Interviewer: The target is a phosphatase from Bacillota: MNKKGWLSQAGDTIIFDMDGTLIDSVGVWNDVDAALIKELGGPEEDPSFTQRRRDELLTRFRADDDPYVSYCGELGKIYHSDKSGRDIMKRRYEIAQDFLVNRVDYKEGAPELIKKLASLGKTLVISTTTKRANMEVYRTKNRNIREKAPVDKYFVKIYTREDAERIKPDPQIHEKLLAEMGKKPEDCFIFEDSLIGVRAAKAAGIPVAAIYDKYSDAEREEINALADMTFDSSADVLKNM

The starting design is a 75-residue minibinder: RKEFDRMSKREKVRFLRDFLRKHKDLARRIAARIGYDQDMLDNVIFMGDDFDPDFFPDEDLDDLYDMYEAMKMML

Predicted starting complex, target first:
Amino acid sequence: MNKKGWLSQAGDTIIFDMDGTLIDSVGVWNDVDAALIKELGGPEEDPSFTQRRRDELLTRFRADDDPYVSYCGELGKIYHSDKSGRDIMKRRYEIAQDFLVNRVDYKEGAPELIKKLASLGKTLVISTTTKRANMEVYRTKNRNIREKAPVDKYFVKIYTREDAERIKPDPQIHEKLLAEMGKKPEDCFIFEDSLIGVRAAKAAGIPVAAIYDKYSDAEREEINALADMTFDSSADVLKNM
Amino acid sequence: RKEFDRMSKREKVRFLRDFLRKHKDLARRIAARIGYDQDMLDNVIFMGDDFDPDFFPDEDLDDLYDMYEAMKMML
């Protein structure tokens, strides 16, 4: 398939993955821990250093009843907090909720792409392995998504983790979408960012484009070999319509 | 899956832990894409042998089994 003029090659139904494709949510847990450490009085940290230290501490605490509570307690000791490990763990969860509501945002060009495809009369669908509860946060609470392109305004259907027994790379969620909506694979076009997503689309026989996400860099060569086309961003998708 | 369903809960948790621990980087990549709680994943990966199997709800074990199946397709 030819990247330039891709829209003329797509059917009437455009299927989007959510995390890493439309929104910048994939790396959120490392950002959460960096924010927690700052709240405890620690320095600004690179998220990759934060993850390495977390793994080292979880390994050290592997014999404890709850290694993550022990990890949080150790952070408290390092930064001289009077809070227990369990209380710090509760704060960590609260910070994560703030990120999902206030920090997670559409990736470059995604709102404009959504709006453009809708204006052209395309049927827009979300097919994600994310749980319904997380999609509810994005639908009803996330400030950036609601402001820039509300999910309910543009997407006629949302398929979540609960709609399938097997997750990507198994094609089942897409197969259920096709059956329920009365669509054939050739009527659809999938945007994805991950190898499991590209494999699921190929297994369902649906044309798939990969949109770049840095958290898939370990799988980049395989993604590029399997996807029908690749784009640097949703803005790049728009430029090649 | 029939073999997994016949295991005791302790056997299920240990089976999943050993597989996830062996393929930790892949497990984390998949968990990020499905919105699975990374803390719960790490709790399973790093837990010792004397764990309380009732710490893990059946719903979490079903999610981890689904990850195991997805990982097998990737390996």

Where do they meet?

Designer: Binder helix 3 lies against target V26, I196 and the acidic D193 and E219. Helix 4 covers target L58 and Y68, while helix 5 reaches target K131, I167 and P169. All structures and binding effects here are computed, not measured. Each variant is compared with the best design so far, the reference.

Interviewer: What happens with D42K and F46Y in helix 4, plus G48Q in the following loop?

Designer: Predicted affinity falls sharply. Originally, binder D42 hydrogen-bonds to target Y68, and binder F46 rests on target D55, L58 and T59. The variant cannot be placed reliably, so there are no new contacts to read, and no single replacement can be blamed.

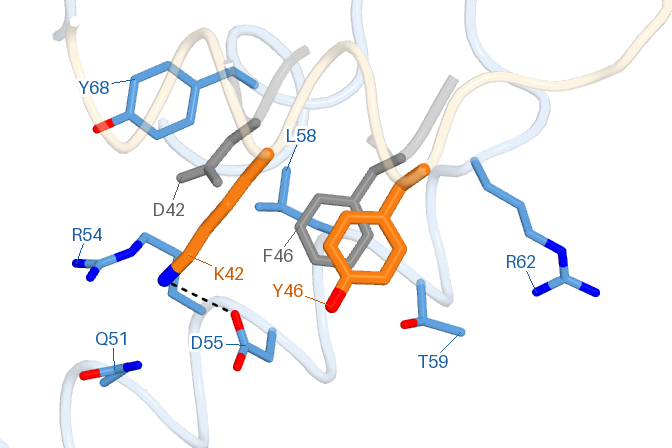
D42K and F46Y near target D55, L58 and Y68, with old side chains gray, new ones orange and target residues blue. Each close-up shows one of several predicted models, with close polar atoms joined by dashes; the description keeps to bonds found in a majority of the models.

Interviewer: And G48S alone?

Designer: Predicted affinity rises, making this the reference. Glycine only grazes target R62, whereas serine lies against it and hydrogen-bonds to its backbone through both main chain and hydroxyl. That probably anchors the loop, where binder M47 now meets target P67.

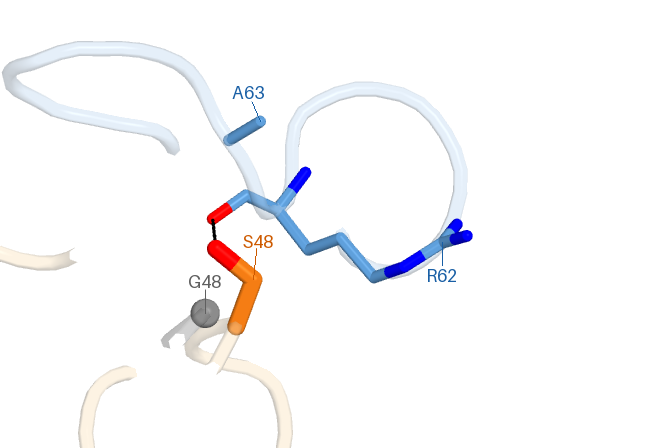
G48S beside target R62 and A63.

Interviewer: What about D39H in helix 4 with A70T and M73F in helix 5?

Designer: There is a large fall in predicted affinity. Histidine gives up aspartate's hydrogen bond to target Y68 and salt bridge with R92. Threonine only brushes target I167, where alanine fitted snugly, and phenylalanine loses methionine's contact with target D170. Any of these could contribute.

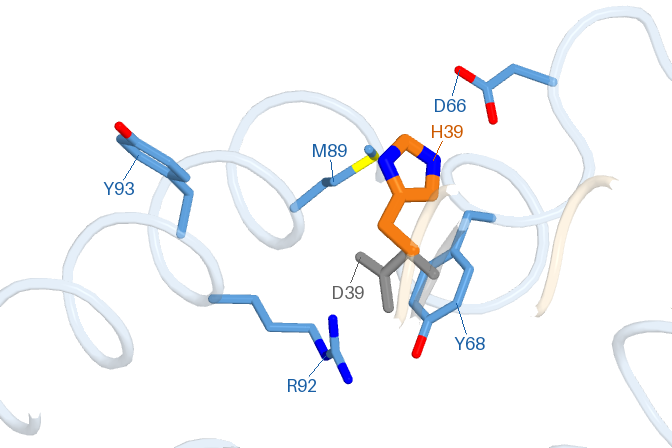
D39H among target Y68, M89 and R92.

Interviewer: How does F46V fare?

Designer: Predicted affinity falls steeply. The ring spans target D55, L58 and T59, but valine reaches only L58. Being hydrophobic is apparently not enough without the size to cover this helical surface.

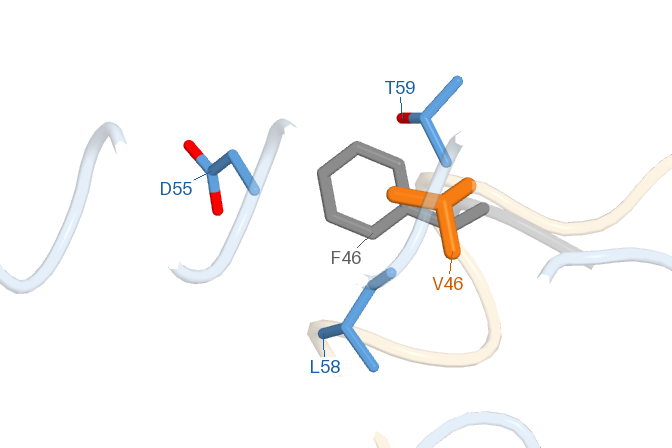
F46V facing target D55, L58 and T59.

Interviewer: And I30V in helix 3?

Designer: It brings a large fall in predicted affinity. Isoleucine leans on target I196, while valine, one carbon smaller, has no lasting target contact. Binder S48 also loses its backbone pairing with target R62, suggesting that this small contact helps seat the whole binder.

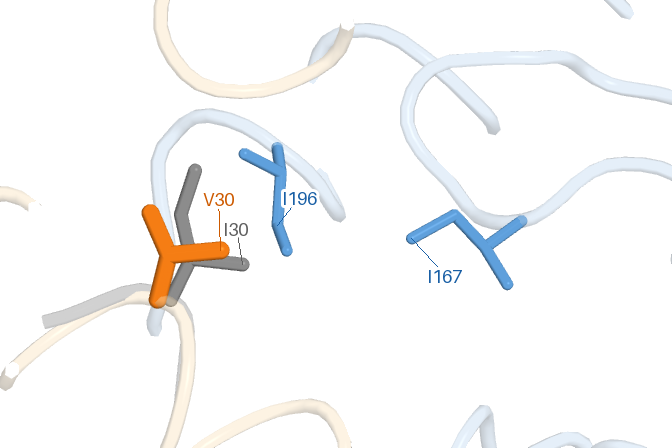
I30V near target I167 and I196.

Interviewer: What does M73D do?

Designer: Predicted affinity is about level, so the reference stays. Aspartate lacks methionine's packing against target P169 and D170 but keeps the backbone hydrogen bond to target R199, which needs no particular side chain.

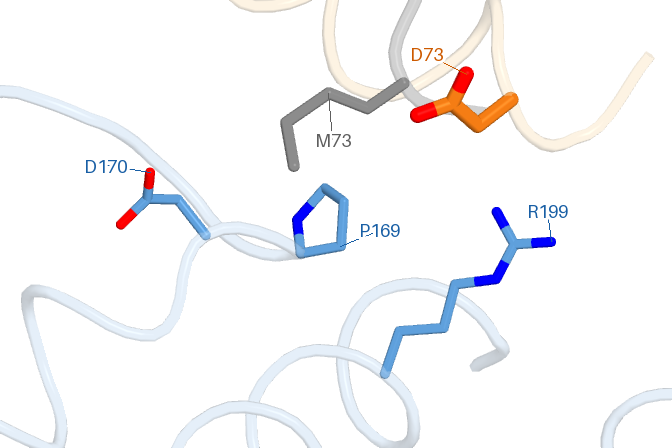
M73D beside target P169, D170 and R199.

Interviewer: And its neutral relative, M73N?

Designer: Here predicted affinity falls. Asparagine loses target D170 but keeps both P169 and the backbone bond to R199. It preserves more of these contacts than aspartate does, so they don't explain the difference.

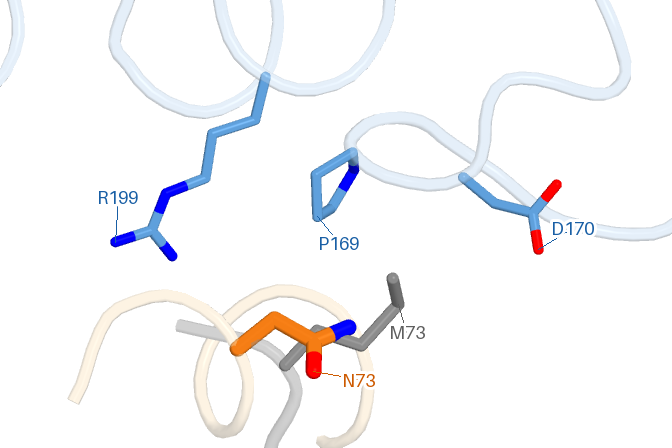
M73N beside target P169, D170 and R199.

Interviewer: What about I34F in helix 3?

Designer: Predicted affinity falls. Isoleucine touches target T129 and I167, but phenylalanine keeps only I167, and binder E59 loses its salt bridge with target K131. A broad, flat ring may fit this spot less well than a compact, branched chain.

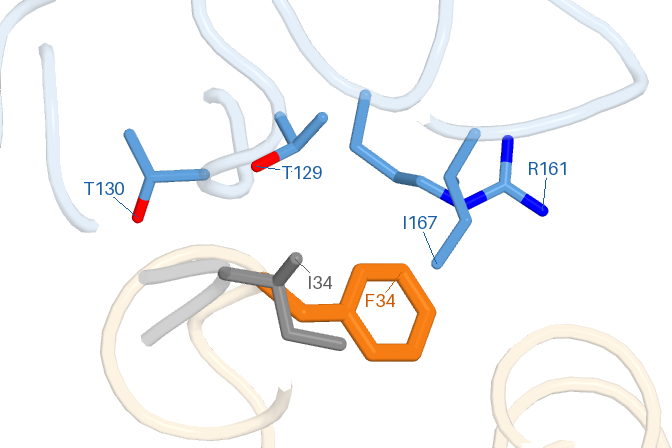
I34F among target T129, T130, R161 and I167.

Interviewer: Back in helix 4, how about F46H?

Designer: The result is a fall in predicted affinity. Histidine holds target D55 and L58 but lets go of T59. Its smaller, more polar ring seems a partial substitute, consistent with a milder loss than valine's.

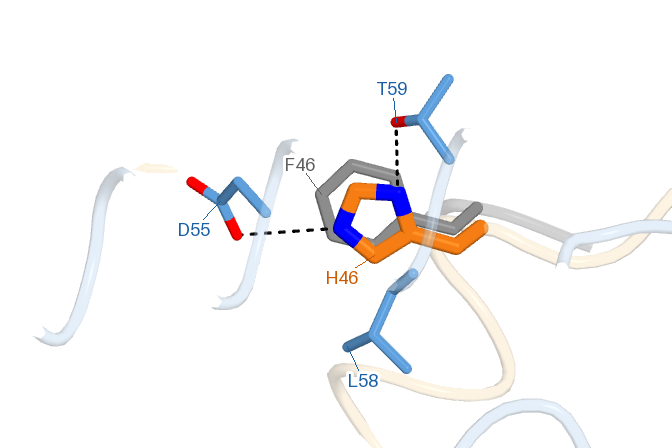
F46H facing target D55, L58 and T59.

Interviewer: What comes of D37P, in the loop before helix 4?

Designer: Predicted affinity rises, and P37 joins S48 in the reference. Aspartate has no stable target contact, and proline merely skims target Y93. Nearby, binder Q38 gains a hydrogen bond to target R92 and binder D39 meets target M89, though some other contacts disappear. Proline restricts the backbone, so it may work by positioning its neighbours.

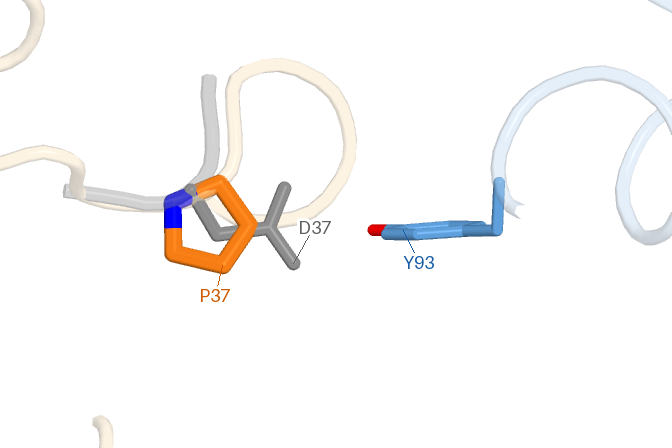
D37P near target Y93.

Interviewer: And M47A, in the loop after that helix?

Designer: Predicted affinity hardly moves, and methionine stays. Alanine gives up the packing against target P67, so that contact seems dispensable, or is offset by shifts elsewhere.

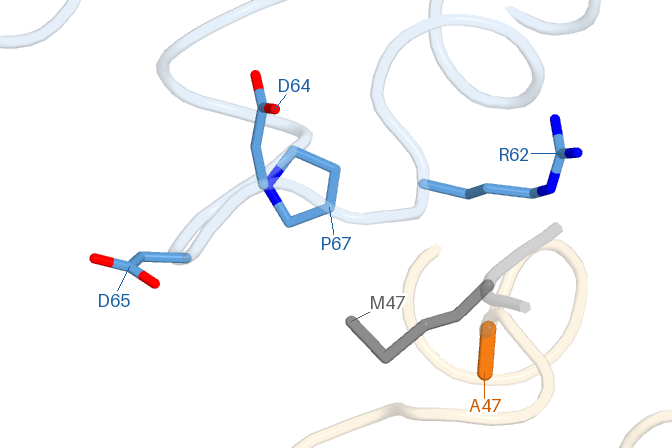
M47A near target R62, D64, D65 and P67.

Interviewer: What about R21D in helix 2 with A32M and R33K in helix 3?

Designer: Predicted affinity rises, and all three enter the reference. Position 21 has no persistent target contact either way. Methionine lies across target V26 and Y215, where alanine scarcely reached V26. Arginine had a salt bridge with target D193, while lysine pairs with D17, E192 and D193 and hydrogen-bonds to the target's D19 backbone. Its compact charged tip plausibly suits this acidic pocket, but this variant cannot divide the credit.

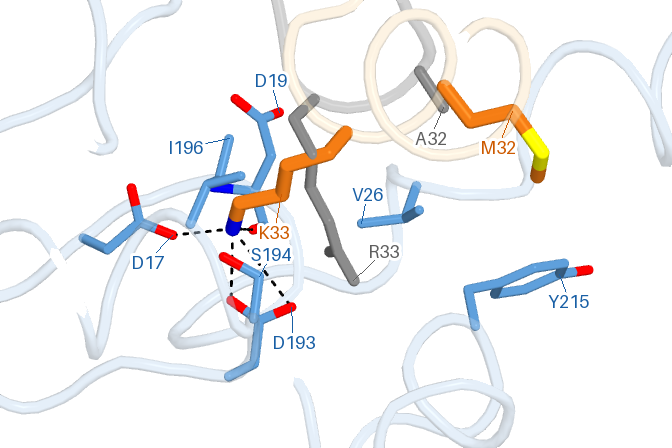
R33K and A32M among target D17, D19, V26, D193 and Y215.

Interviewer: How does M74V in helix 5 fare?

Designer: Predicted affinity falls a long way. Methionine stretches across target P169, L195, I196 and R199, whereas valine retains just L195 and I196. The patch seems to need a long, flexible side chain, and valine is also less comfortable in a helix.

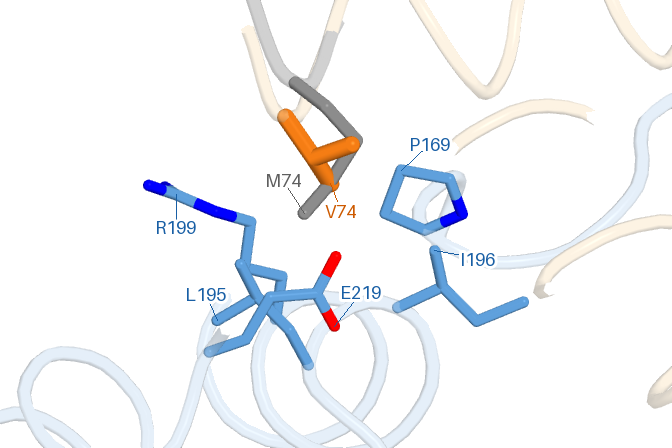
M74V among target P169, L195, I196 and R199.

Interviewer: And R28T in helix 3?

Designer: Predicted affinity is essentially unchanged, so arginine remains. Threonine loses arginine's contact with target Q51 and salt bridge with D55. Binder K24 pairs with D55 instead, which may compensate.

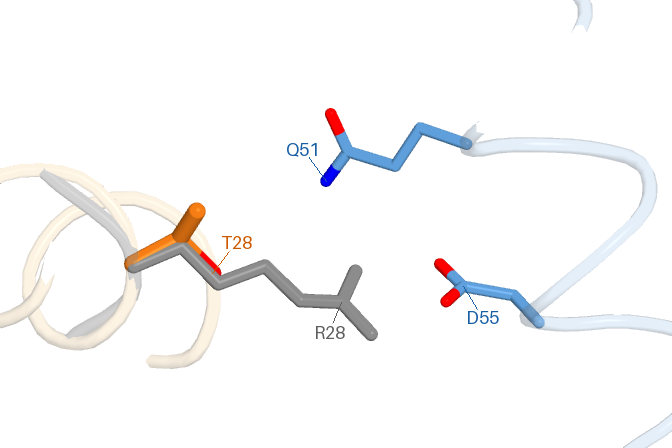
R28T near target Q51 and D55.

Interviewer: What if M32A restores the original alanine?

Designer: Predicted affinity falls. Alanine loses target Y215 and only brushes V26, and binder K33 loses its bridge to target E192. This isolates a contribution from M32, probably through covering that nonpolar surface. The separate effects of D21 and K33 remain unknown.

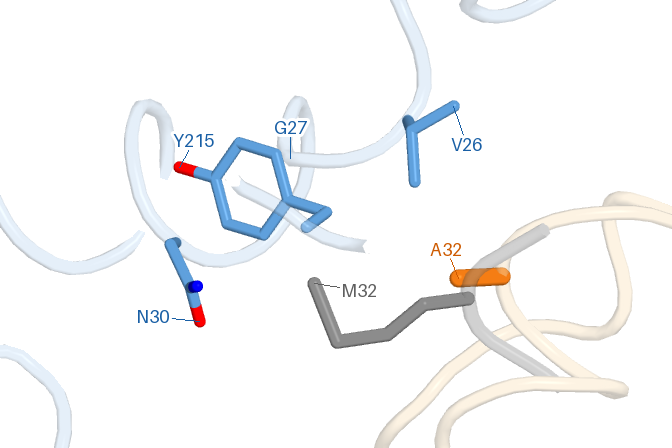
M32A near target V26, G27, N30 and Y215.

Interviewer: And E59A in helix 5?

Designer: Predicted affinity holds about steady, and the reference stands. Alanine removes a salt bridge with target K131. Binder D63 also pairs with that lysine in the reference, perhaps making E59 redundant.

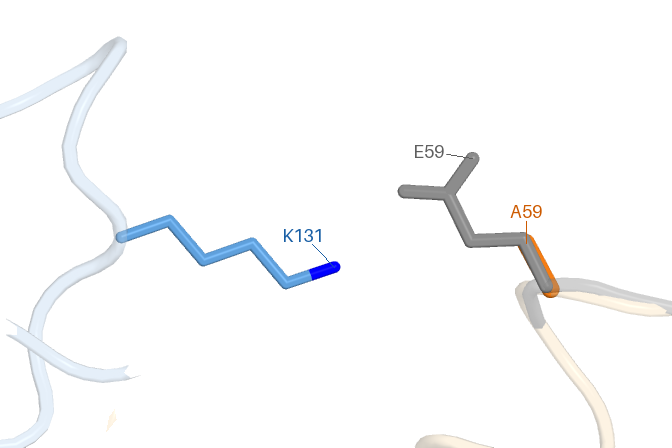
E59A beside target K131.

Interviewer: Which design is best overall?

Designer: The one carrying R21D, A32M, R33K, D37P and G48S, with predicted affinity far above the start: RKEFDRMSKREKVRFLRDFLDKHKDLARRIAMKIGYPQDMLDNVIFMSDDFDPDFFPDEDLDDLYDMYEAMKMML

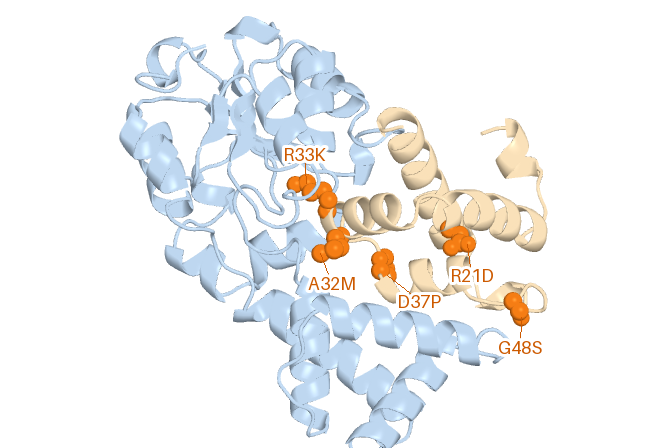
The final complex, with the target pale blue, the binder pale orange and side chains that differ from the start as orange spheres.

Interviewer: So what does this target want from a binder?

Designer: The predictions favor hydrophobic side chains with enough reach and a matching shape: I30 on target I196, M32 on target V26 and Y215, I34 on target T129 and I167, F46 on target D55 and L58, and M74 across the target's P169, L195 and I196 patch. In the loops, they favor proline at 37 and serine at 48, bonded to the target's R62 backbone. Lysine at 33 fits the acidic pocket, though its support comes from a combined variant.

Binder positions 28, 47 and 59 each tolerate a smaller residue, while 73 accepts aspartate but fares worse with asparagine. The predictions argue against alanine at 32, phenylalanine at 34 and histidine at 46, and most strongly against shortening 30, 46 or 74 to valine.